Mutations in a minibinder against an ABM domain-containing protein

Target, an ABM domain-containing protein: MKYIFEIPIKEGYTAEDYAEAWLRASELIQRAPGACGTELHRMIGDPDRLIAIAQWENKASRDAMELQHNPDVAEIVRSAAAFCEIRPIGEFEDPERVVNPSTGH

Starting binder: MTLAELLREFVDEYRRLLREGDEAEAERVRLNGLGIAEVFAPSALVEEIAREFRRVEDEYRNQ

Modelled complex:
């Protein structure tokens, strides 16, 4: 499954300010069972808008991560709230359909 | 600090900003607190924090 959220960056800060905090929090969160990686993407044409795409084996694994109550993550998130807003987009199942480029030789 | 403690700080800031008449910033704080809760907290805590925000808003509008 994928979890996706948007991160508008507050005026006076940069995506780099947030990305450093995001890395620290994500390294801790990714230790949870069932974590399958996470990515941070900058919007083309709007350098102050990011999305995060986290992948988990299933919804149950991500829900279990939320119950861990890690105080280091909470403190990082508190610090990052000075830089940005957090806006959930949603939870998504594995791909319904996949189309790949032709691999003609 | 715990995530519950962090989220209650957002509720307190929301209350403070409403009392100061800064409704636009209060709304940004509320949405950010709810967004953090939805991303990082279990559903029961999300519902609790949402109720606290509603209670604060109701108190403000009924003064």
């Amino acid at each position: 499954m994928k979890y996706i959220f948007e991160i508008p960056i507050k005026e006076g800060y940069t995506a780099e300010d947030y990305a450093e905090a995001w890395l620290r929090a994500s390294e801790l969160i990714q230790r949870a069972p069932g974590a399958c990686g996470t990515e941070l993407h900058r919007m083309i044409g709007d350098p102050d808008r990011l999305i995060a795409i986290a992948q988990w084996e299933n919804k149950a694994s991500r829900d279990a991560m939320e119950l861990q109550h890690n105080p280091d993550v909470a403190e990082i998130v508190r610090s990052a709230a000075a830089f940005c807003e957090i806006r959930p987009i949603g939870e998504f199942e594995d791909p319904e359909r996949v189309v790949n480029p032709s691999t003609g030789h | 600090m715990t995530l519950a403690e962090l989220l209650r700080e957002f509720v307190d800031e929301y209350r403070r900003l409403l009392r100061e008449g800064d409704e636009a910033e209060a709304e940004r704080v509320r949405l950010n607190g709810l967004g953090i809760a939805e991303v990082f907290a279990p559903s029961a805590l999300v519902e609790e924090i949402a109720r606290e925000f509603r209670r604060v808003e109701d108190e403000y509008r009924n003064q």

Nothing was tested at the bench, so all structures and effects on binding are computed predictions.

1. P42S ranked worse than the starting design, which remained the parent. Pro42, in the loop after the binder's second helix, had rested against target Glu66 and Leu67. Serine hydrogen-bonded to Glu66 but lost Leu67, and the new bond may not have made up for the packing and rigidity of proline.

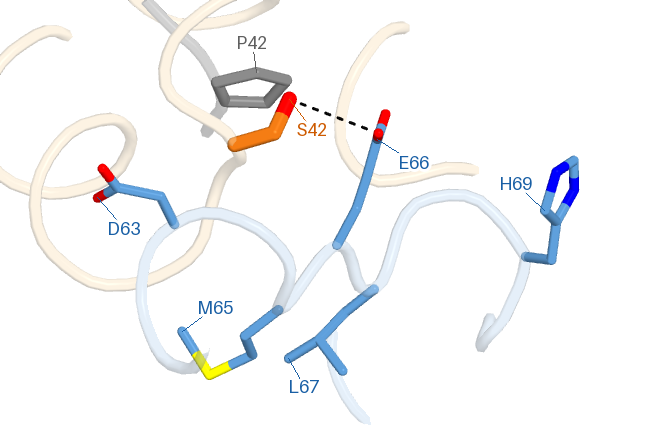
P42S near target Met65, Glu66 and Leu67, with the old side chain in gray, the new one in orange and target residues in blue. Dashes in these pictures mark polar contacts in a single prediction; some don't hold up in repeat predictions, and the text doesn't count them.

2. E38L with F40N was predicted to be strongly deleterious, and no reliable complex was modelled. In the binder's second helix, Glu38 had lain against target Pro88, and Phe40 against target Ile29 and Val77. A small polar asparagine seems ill suited to that nonpolar patch, although either mutation could have been responsible.

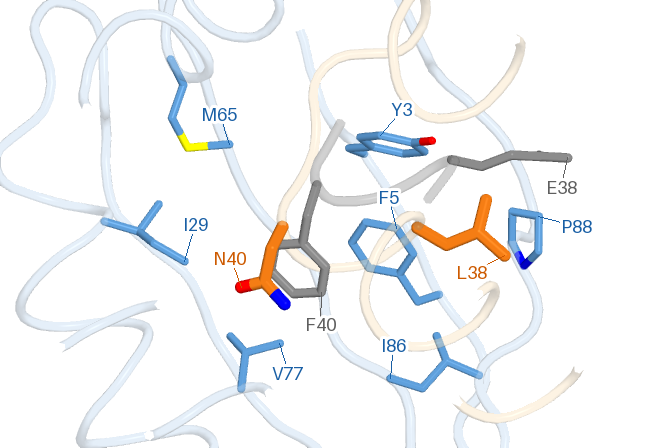
E38L and F40N among target Tyr3, Ile29, Val77 and Pro88.

3. I36F was predicted to be neutral and was not kept. The larger side chain, on the second helix, retained isoleucine's contacts with target Val77 and Ile86 and also reached Ala80 and Ala81. Losses elsewhere, including a hydrogen bond from binder Asn32 to the backbone of target Cys84, may have offset the gain.

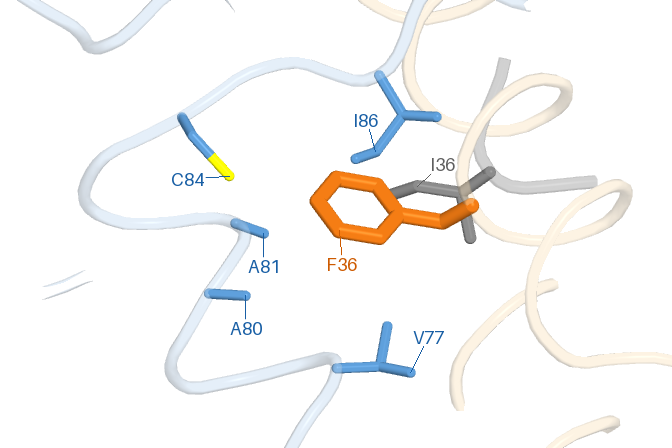
I36F beside target Val77, Ala80, Ala81 and Ile86.

4. V39M ranked better and became the parent. Valine, late in the second helix, had touched target Tyr3, Phe5 and Ile86. Methionine kept the latter two and extended to Ile7, suggesting that a long, flexible nonpolar chain fitted these strand residues better. The binder also shifted, and its Glu38 now packed against Tyr3 and hydrogen-bonded to it.

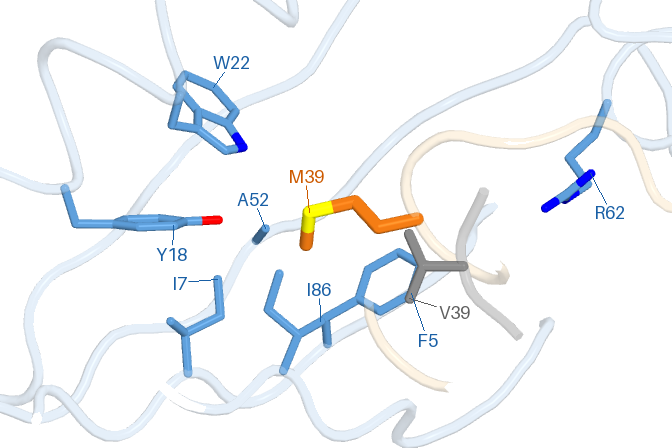
V39M with target Phe5, Ile7 and Ile86.

5. Predicted affinity decreased sharply with E38Q and F40L, and the mutant had no dependable binding mode. Glutamine removed the charge of binder Glu38, near target Tyr3 and Arg62. Leucine replaced the ring that had covered target Ala25, Ile29 and Val77. The two losses could not be weighed separately.

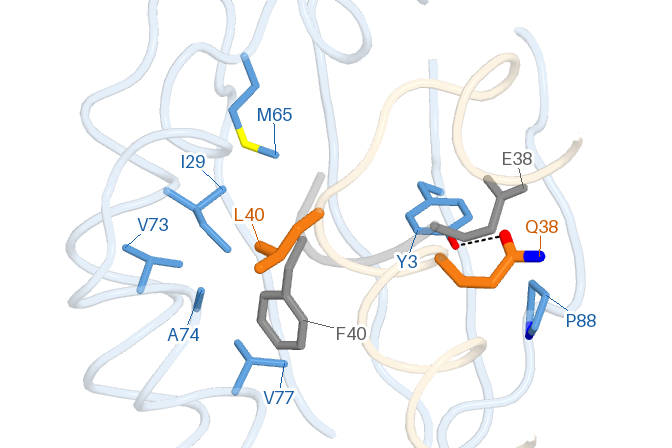
E38Q and F40L near target Tyr3, Ile29, Val77 and Pro88.

6. The mutant carrying L6F and I36F was predicted to bind more tightly and became the parent. On the binder's first helix, Phe6 kept leucine's contacts with target Val77 and Arg78 and added Ala81. Binder Ile36 had only grazed the target since the shift, whereas Phe36 sat against Val77, Ala80, Ala81 and Ile86. The rings probably covered this alanine-rich helix face more fully. The earlier neutrality of I36F hinted at a role for Phe6, but that result came from a different parent.

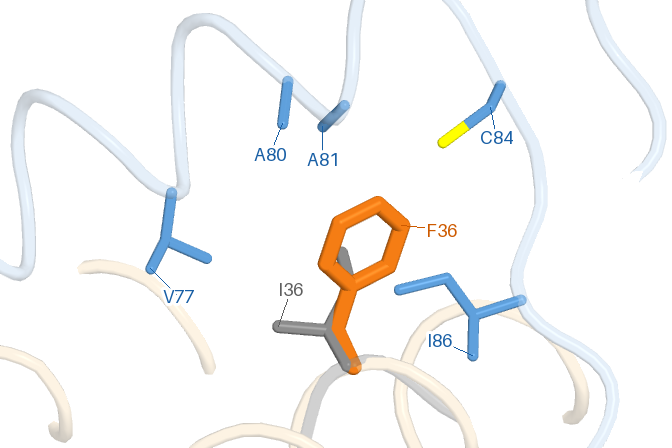
I36F against target Val77, Ala80, Ala81 and Ile86.

7. F40Y with A41S was predicted to boost binding, and both were carried forward. Binder Tyr40 touched target Ala25, Ile29 and Val77 as phenylalanine had, and Ser41, in the following loop, kept alanine's backbone hydrogen bond to target Arg62. These unchanged contacts did not explain the gain. It may have arisen elsewhere, as binder Glu38 formed a salt bridge with Arg62 and binder Leu3 reached Val77.

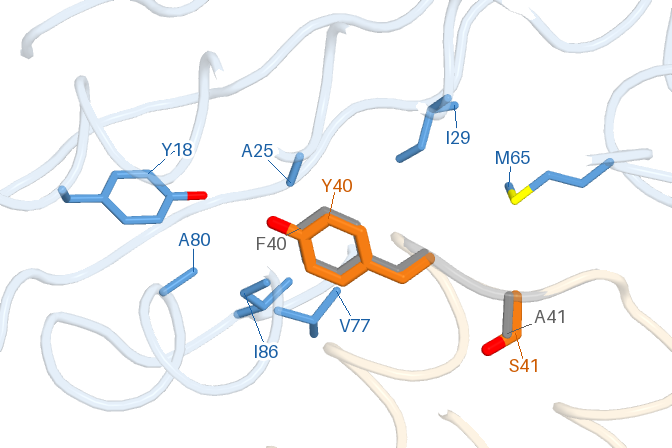
F40Y and A41S near target Ala25, Ile29, Met65 and Val77.

8. The reversions M39V and Y40F together ranked worse. Binder Val39 still met target Phe5 and Ile86 and added Tyr3, while Phe40 kept the contacts of tyrosine. However, target Arg62 lost both its salt bridge to binder Glu38 and its hydrogen bond to the Ser41 backbone. The result agreed with the earlier preference for methionine but did not isolate an effect of tyrosine.

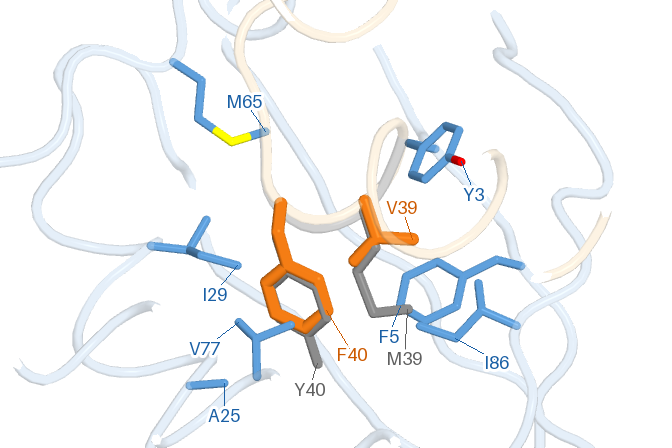
M39V and Y40F among target Tyr3, Phe5, Ile29, Val77 and Ile86.

9. M1L with M39K was predicted to diminish binding severely, leaving no credible complex. The binder's N-terminal Met1 had rested on target Arg78, and Met39 on target Phe5 and Ile86. Placing a lysine charge among those nonpolar side chains was the likelier cause, though the conservative M1L was not examined alone.

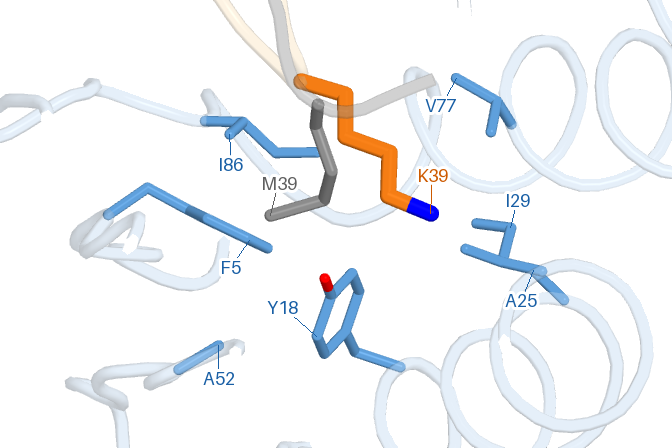
M39K among target Phe5, Tyr18, Ala52 and Ile86.

10. E38F was predicted to be deleterious. The ring preserved glutamate's packing against target Tyr3 and Pro88, and the backbone hydrogen bond to target Arg62 persisted. The hydrogen bond to Tyr3 and the salt bridge to Arg62 disappeared, implying that the carboxylate supplied something that packing could not replace.

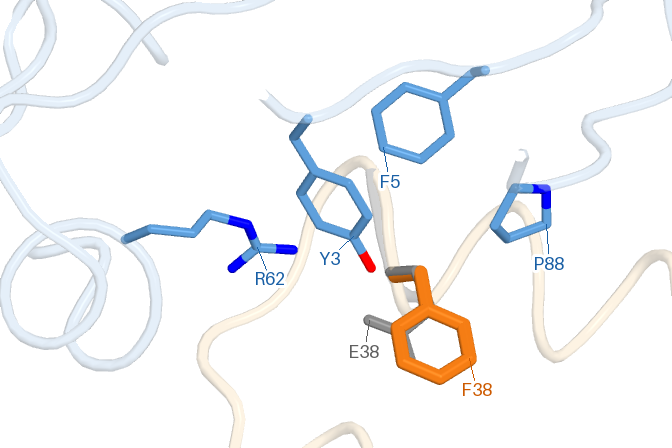
E38F beside target Tyr3, Arg62 and Pro88.

11. F6R ranked far worse, and the binder could not be placed with confidence. Its Phe6 had lain on target Val77 and Arg78. Arginine would bring a positive charge to a nonpolar contact and close to another arginine, both plausible penalties.

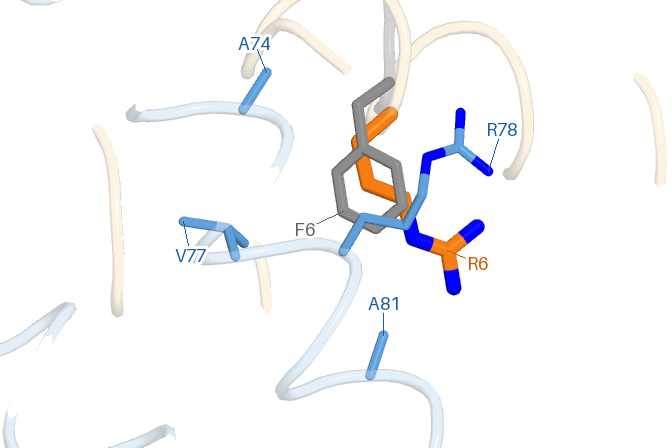
F6R overlaid on the parent's pose, with target Ala74, Val77, Arg78 and Ala81.

12. With T2A and F6Y, predicted affinity fell steeply. Binder Thr2 had only brushed target Ala74, and alanine made no lasting contact. Tyr6 lay against target Ala74 and Val77 but left Arg78, as did binder Met1. The added hydroxyl may have displaced the ring, although the loss of a possible helix-capping threonine could also have mattered.

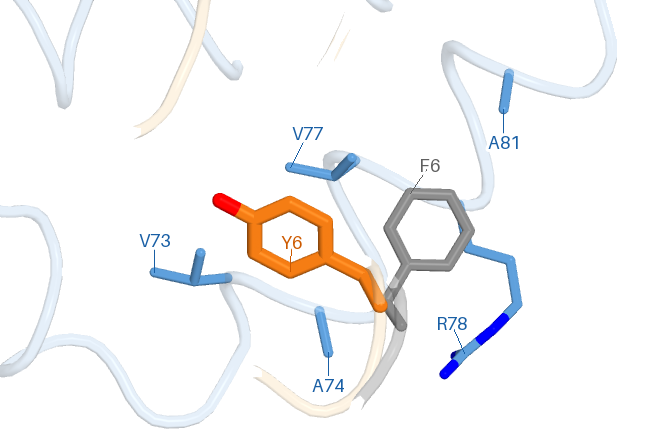
F6Y near target Ala74, Val77 and Arg78.

13. The T2Y and N32L mutant was predicted to bind much more weakly and had no well-defined pose. Asn32, on the binder's second helix, had packed against target Glu85 and hydrogen-bonded to the backbone of Ile86, a bond that a leucine side chain cannot make. The bulky tyrosine at the binder's N-terminal end may have contributed as well.

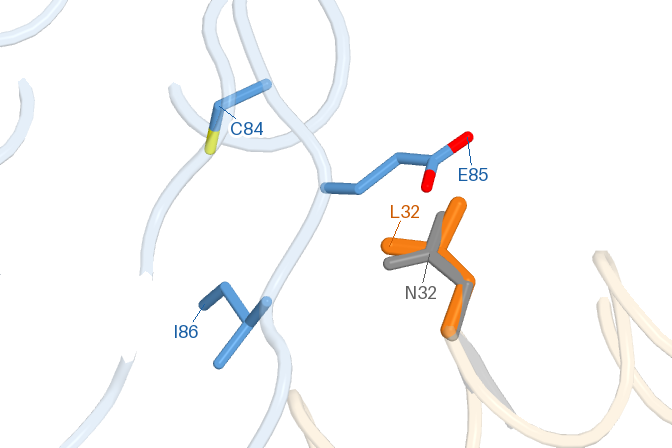
N32L overlaid on the parent's pose, with target Cys84, Glu85 and Ile86.

14. F36Y with S41A ranked worse. Binder Tyr36 gained a hydrogen bond to the backbone of target Cys84 and kept Ala81 and Ile86, but gave up Val77, Ala80 and Glu85, apparently a poor exchange. Ala41 retained the backbone bond to target Arg62, yet binder Glu38 lost its salt bridge to that residue. Neither mutation could be singled out.

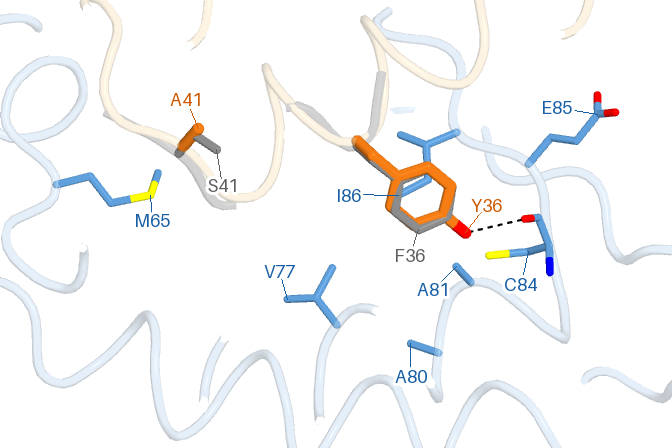
F36Y and S41A near target Met65, Val77, Ala81, Cys84 and Ile86.

15. E38M and P42S together were predicted to diminish binding. Binder Met38 stayed against target Pro88 but lost Tyr3 and the Arg62 salt bridge. Ser42 traded proline's packing on target Ala64 and Met65 for a hydrogen bond between its backbone and that of Met65. Single mutations at both positions had already ranked worse, so each probably contributed.

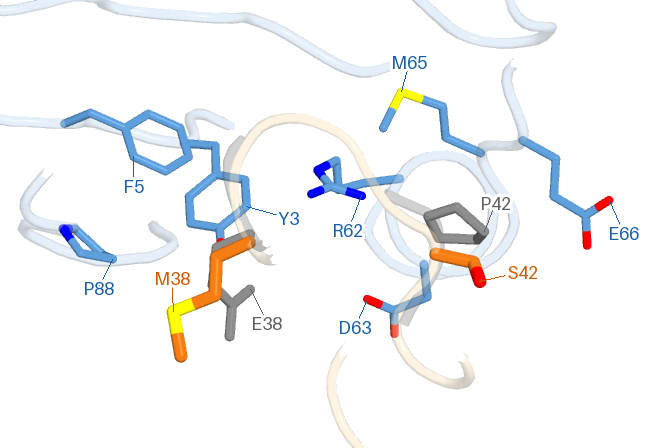
E38M and P42S with target Tyr3, Arg62, Met65 and Pro88.

16. A large decrease in predicted affinity followed N32V with E38L, and no trustworthy complex emerged. Neither nonpolar replacement could reproduce the side-chain bonds of binder Asn32 to the target's Ile86 backbone, or of binder Glu38 to target Tyr3 and Arg62. Losing these anchors together may have unseated the second helix.

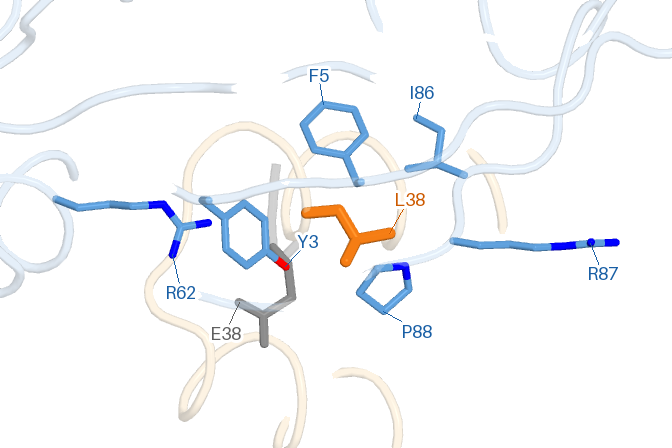
E38L beside target Tyr3, Arg62 and Pro88.

17. The mutant with F6L and S41A was predicted to bind more weakly. Binder Leu6 still touched target Val77 and Arg78 and added Ala74, while Ala41 kept its backbone bond to target Arg62. As in mutant 14, binder Glu38 lost its salt bridge and its packing on target Tyr3. Ser41 may therefore have helped position Glu38, although it did not secure the salt bridge in mutant 8.

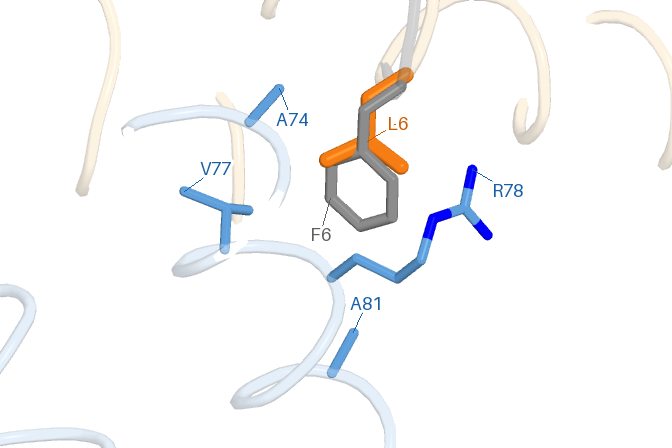
F6L against target Ala74, Val77 and Arg78.

18. F6Y with N32E ranked far worse, with no reliable placement of the binder. Unlike asparagine, a charged Glu32 could not donate a hydrogen bond to the target's Ile86 backbone, and it might have been repelled by target Glu85. Tyrosine at binder position 6 had also accompanied a large predicted loss in mutant 12, so both mutations were suspect.

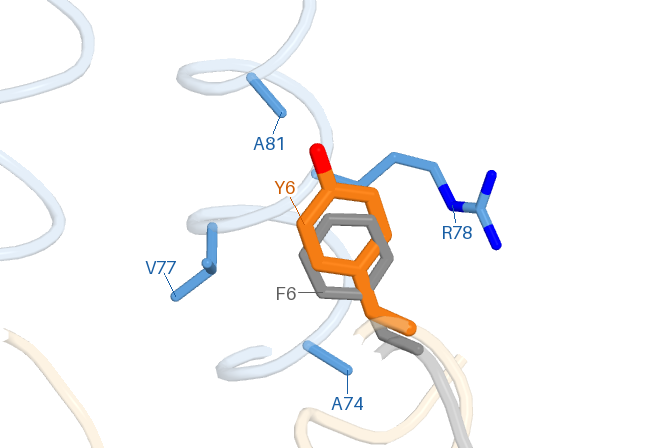
F6Y overlaid on the parent's pose, with target Ala74, Val77, Arg78 and Ala81.

19. G35L was predicted to be highly deleterious and gave no convincing complex. Gly35, on the binder's second helix, had made only slight contact with target Phe5, Ile86 and Pro88. The helix probably passed too close to these strand residues to leave room for leucine.

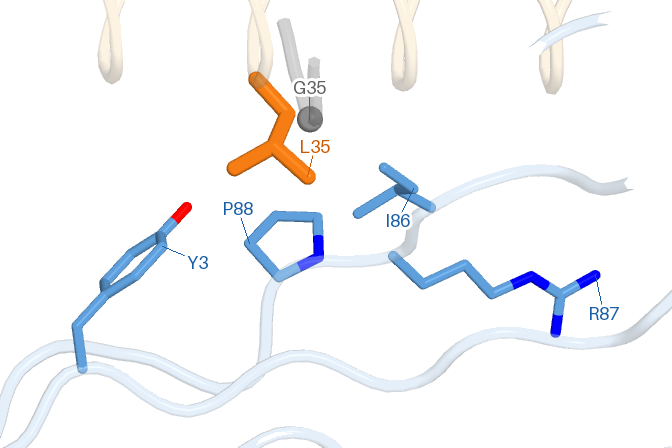
G35L near target Tyr3, Ile86 and Pro88.

The best design overall was mutant 7, which carried L6F, I36F, V39M, F40Y and A41S. It ranked far better than the starting design, and its interface was modelled with confidence.

Final binder: MTLAEFLREFVDEYRRLLREGDEAEAERVRLNGLGFAEMYSPSALVEEIAREFRRVEDEYRNQ

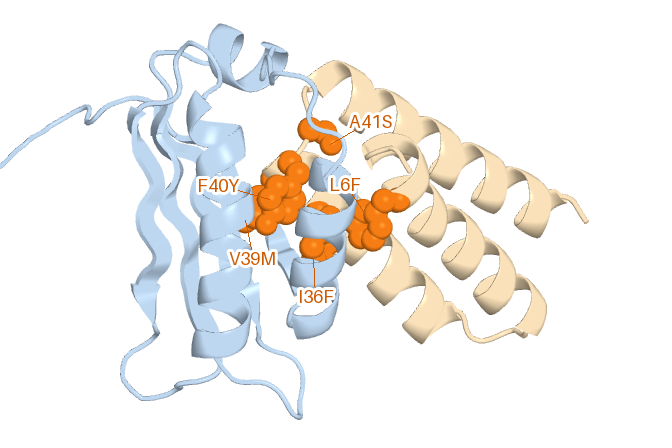
The final complex, with the target in pale blue, the binder in pale orange and the side chains that differ from the start as orange spheres.

The predictions favored a binder that covered the target's nonpolar surface with large side chains. Phenylalanines at binder positions 6 and 36 lay along the target helix bearing Val77, with Phe36 also reaching Ile86. Methionine at position 39 met target Phe5 and Ile86, and was the only mutation predicted to help on its own. An aromatic ring at position 40, tyrosine in the best design, covered target Ala25, Ile29 and Val77.

Around this core, the predictions favored glutamate at binder position 38 for target Tyr3 and Arg62, glycine at 35 for close approach, and proline at 42. With less certainty, since they were changed only in pairs, they also favored asparagine at 32 for the target's Ile86 backbone and serine at 41. Salt bridges from binder Glu9 to target Arg78 and from binder Arg28 to target Glu85 were present but were never probed by mutation.

The changes to avoid, by these predictions, were a bulky residue at binder position 35, a positive charge at 6, loss of the carboxylate at 38 and serine at 42. Paired mutations further argued against lysine at 39, tyrosine at 6 or 36, smaller side chains at 40, and nonpolar or acidic residues at 32.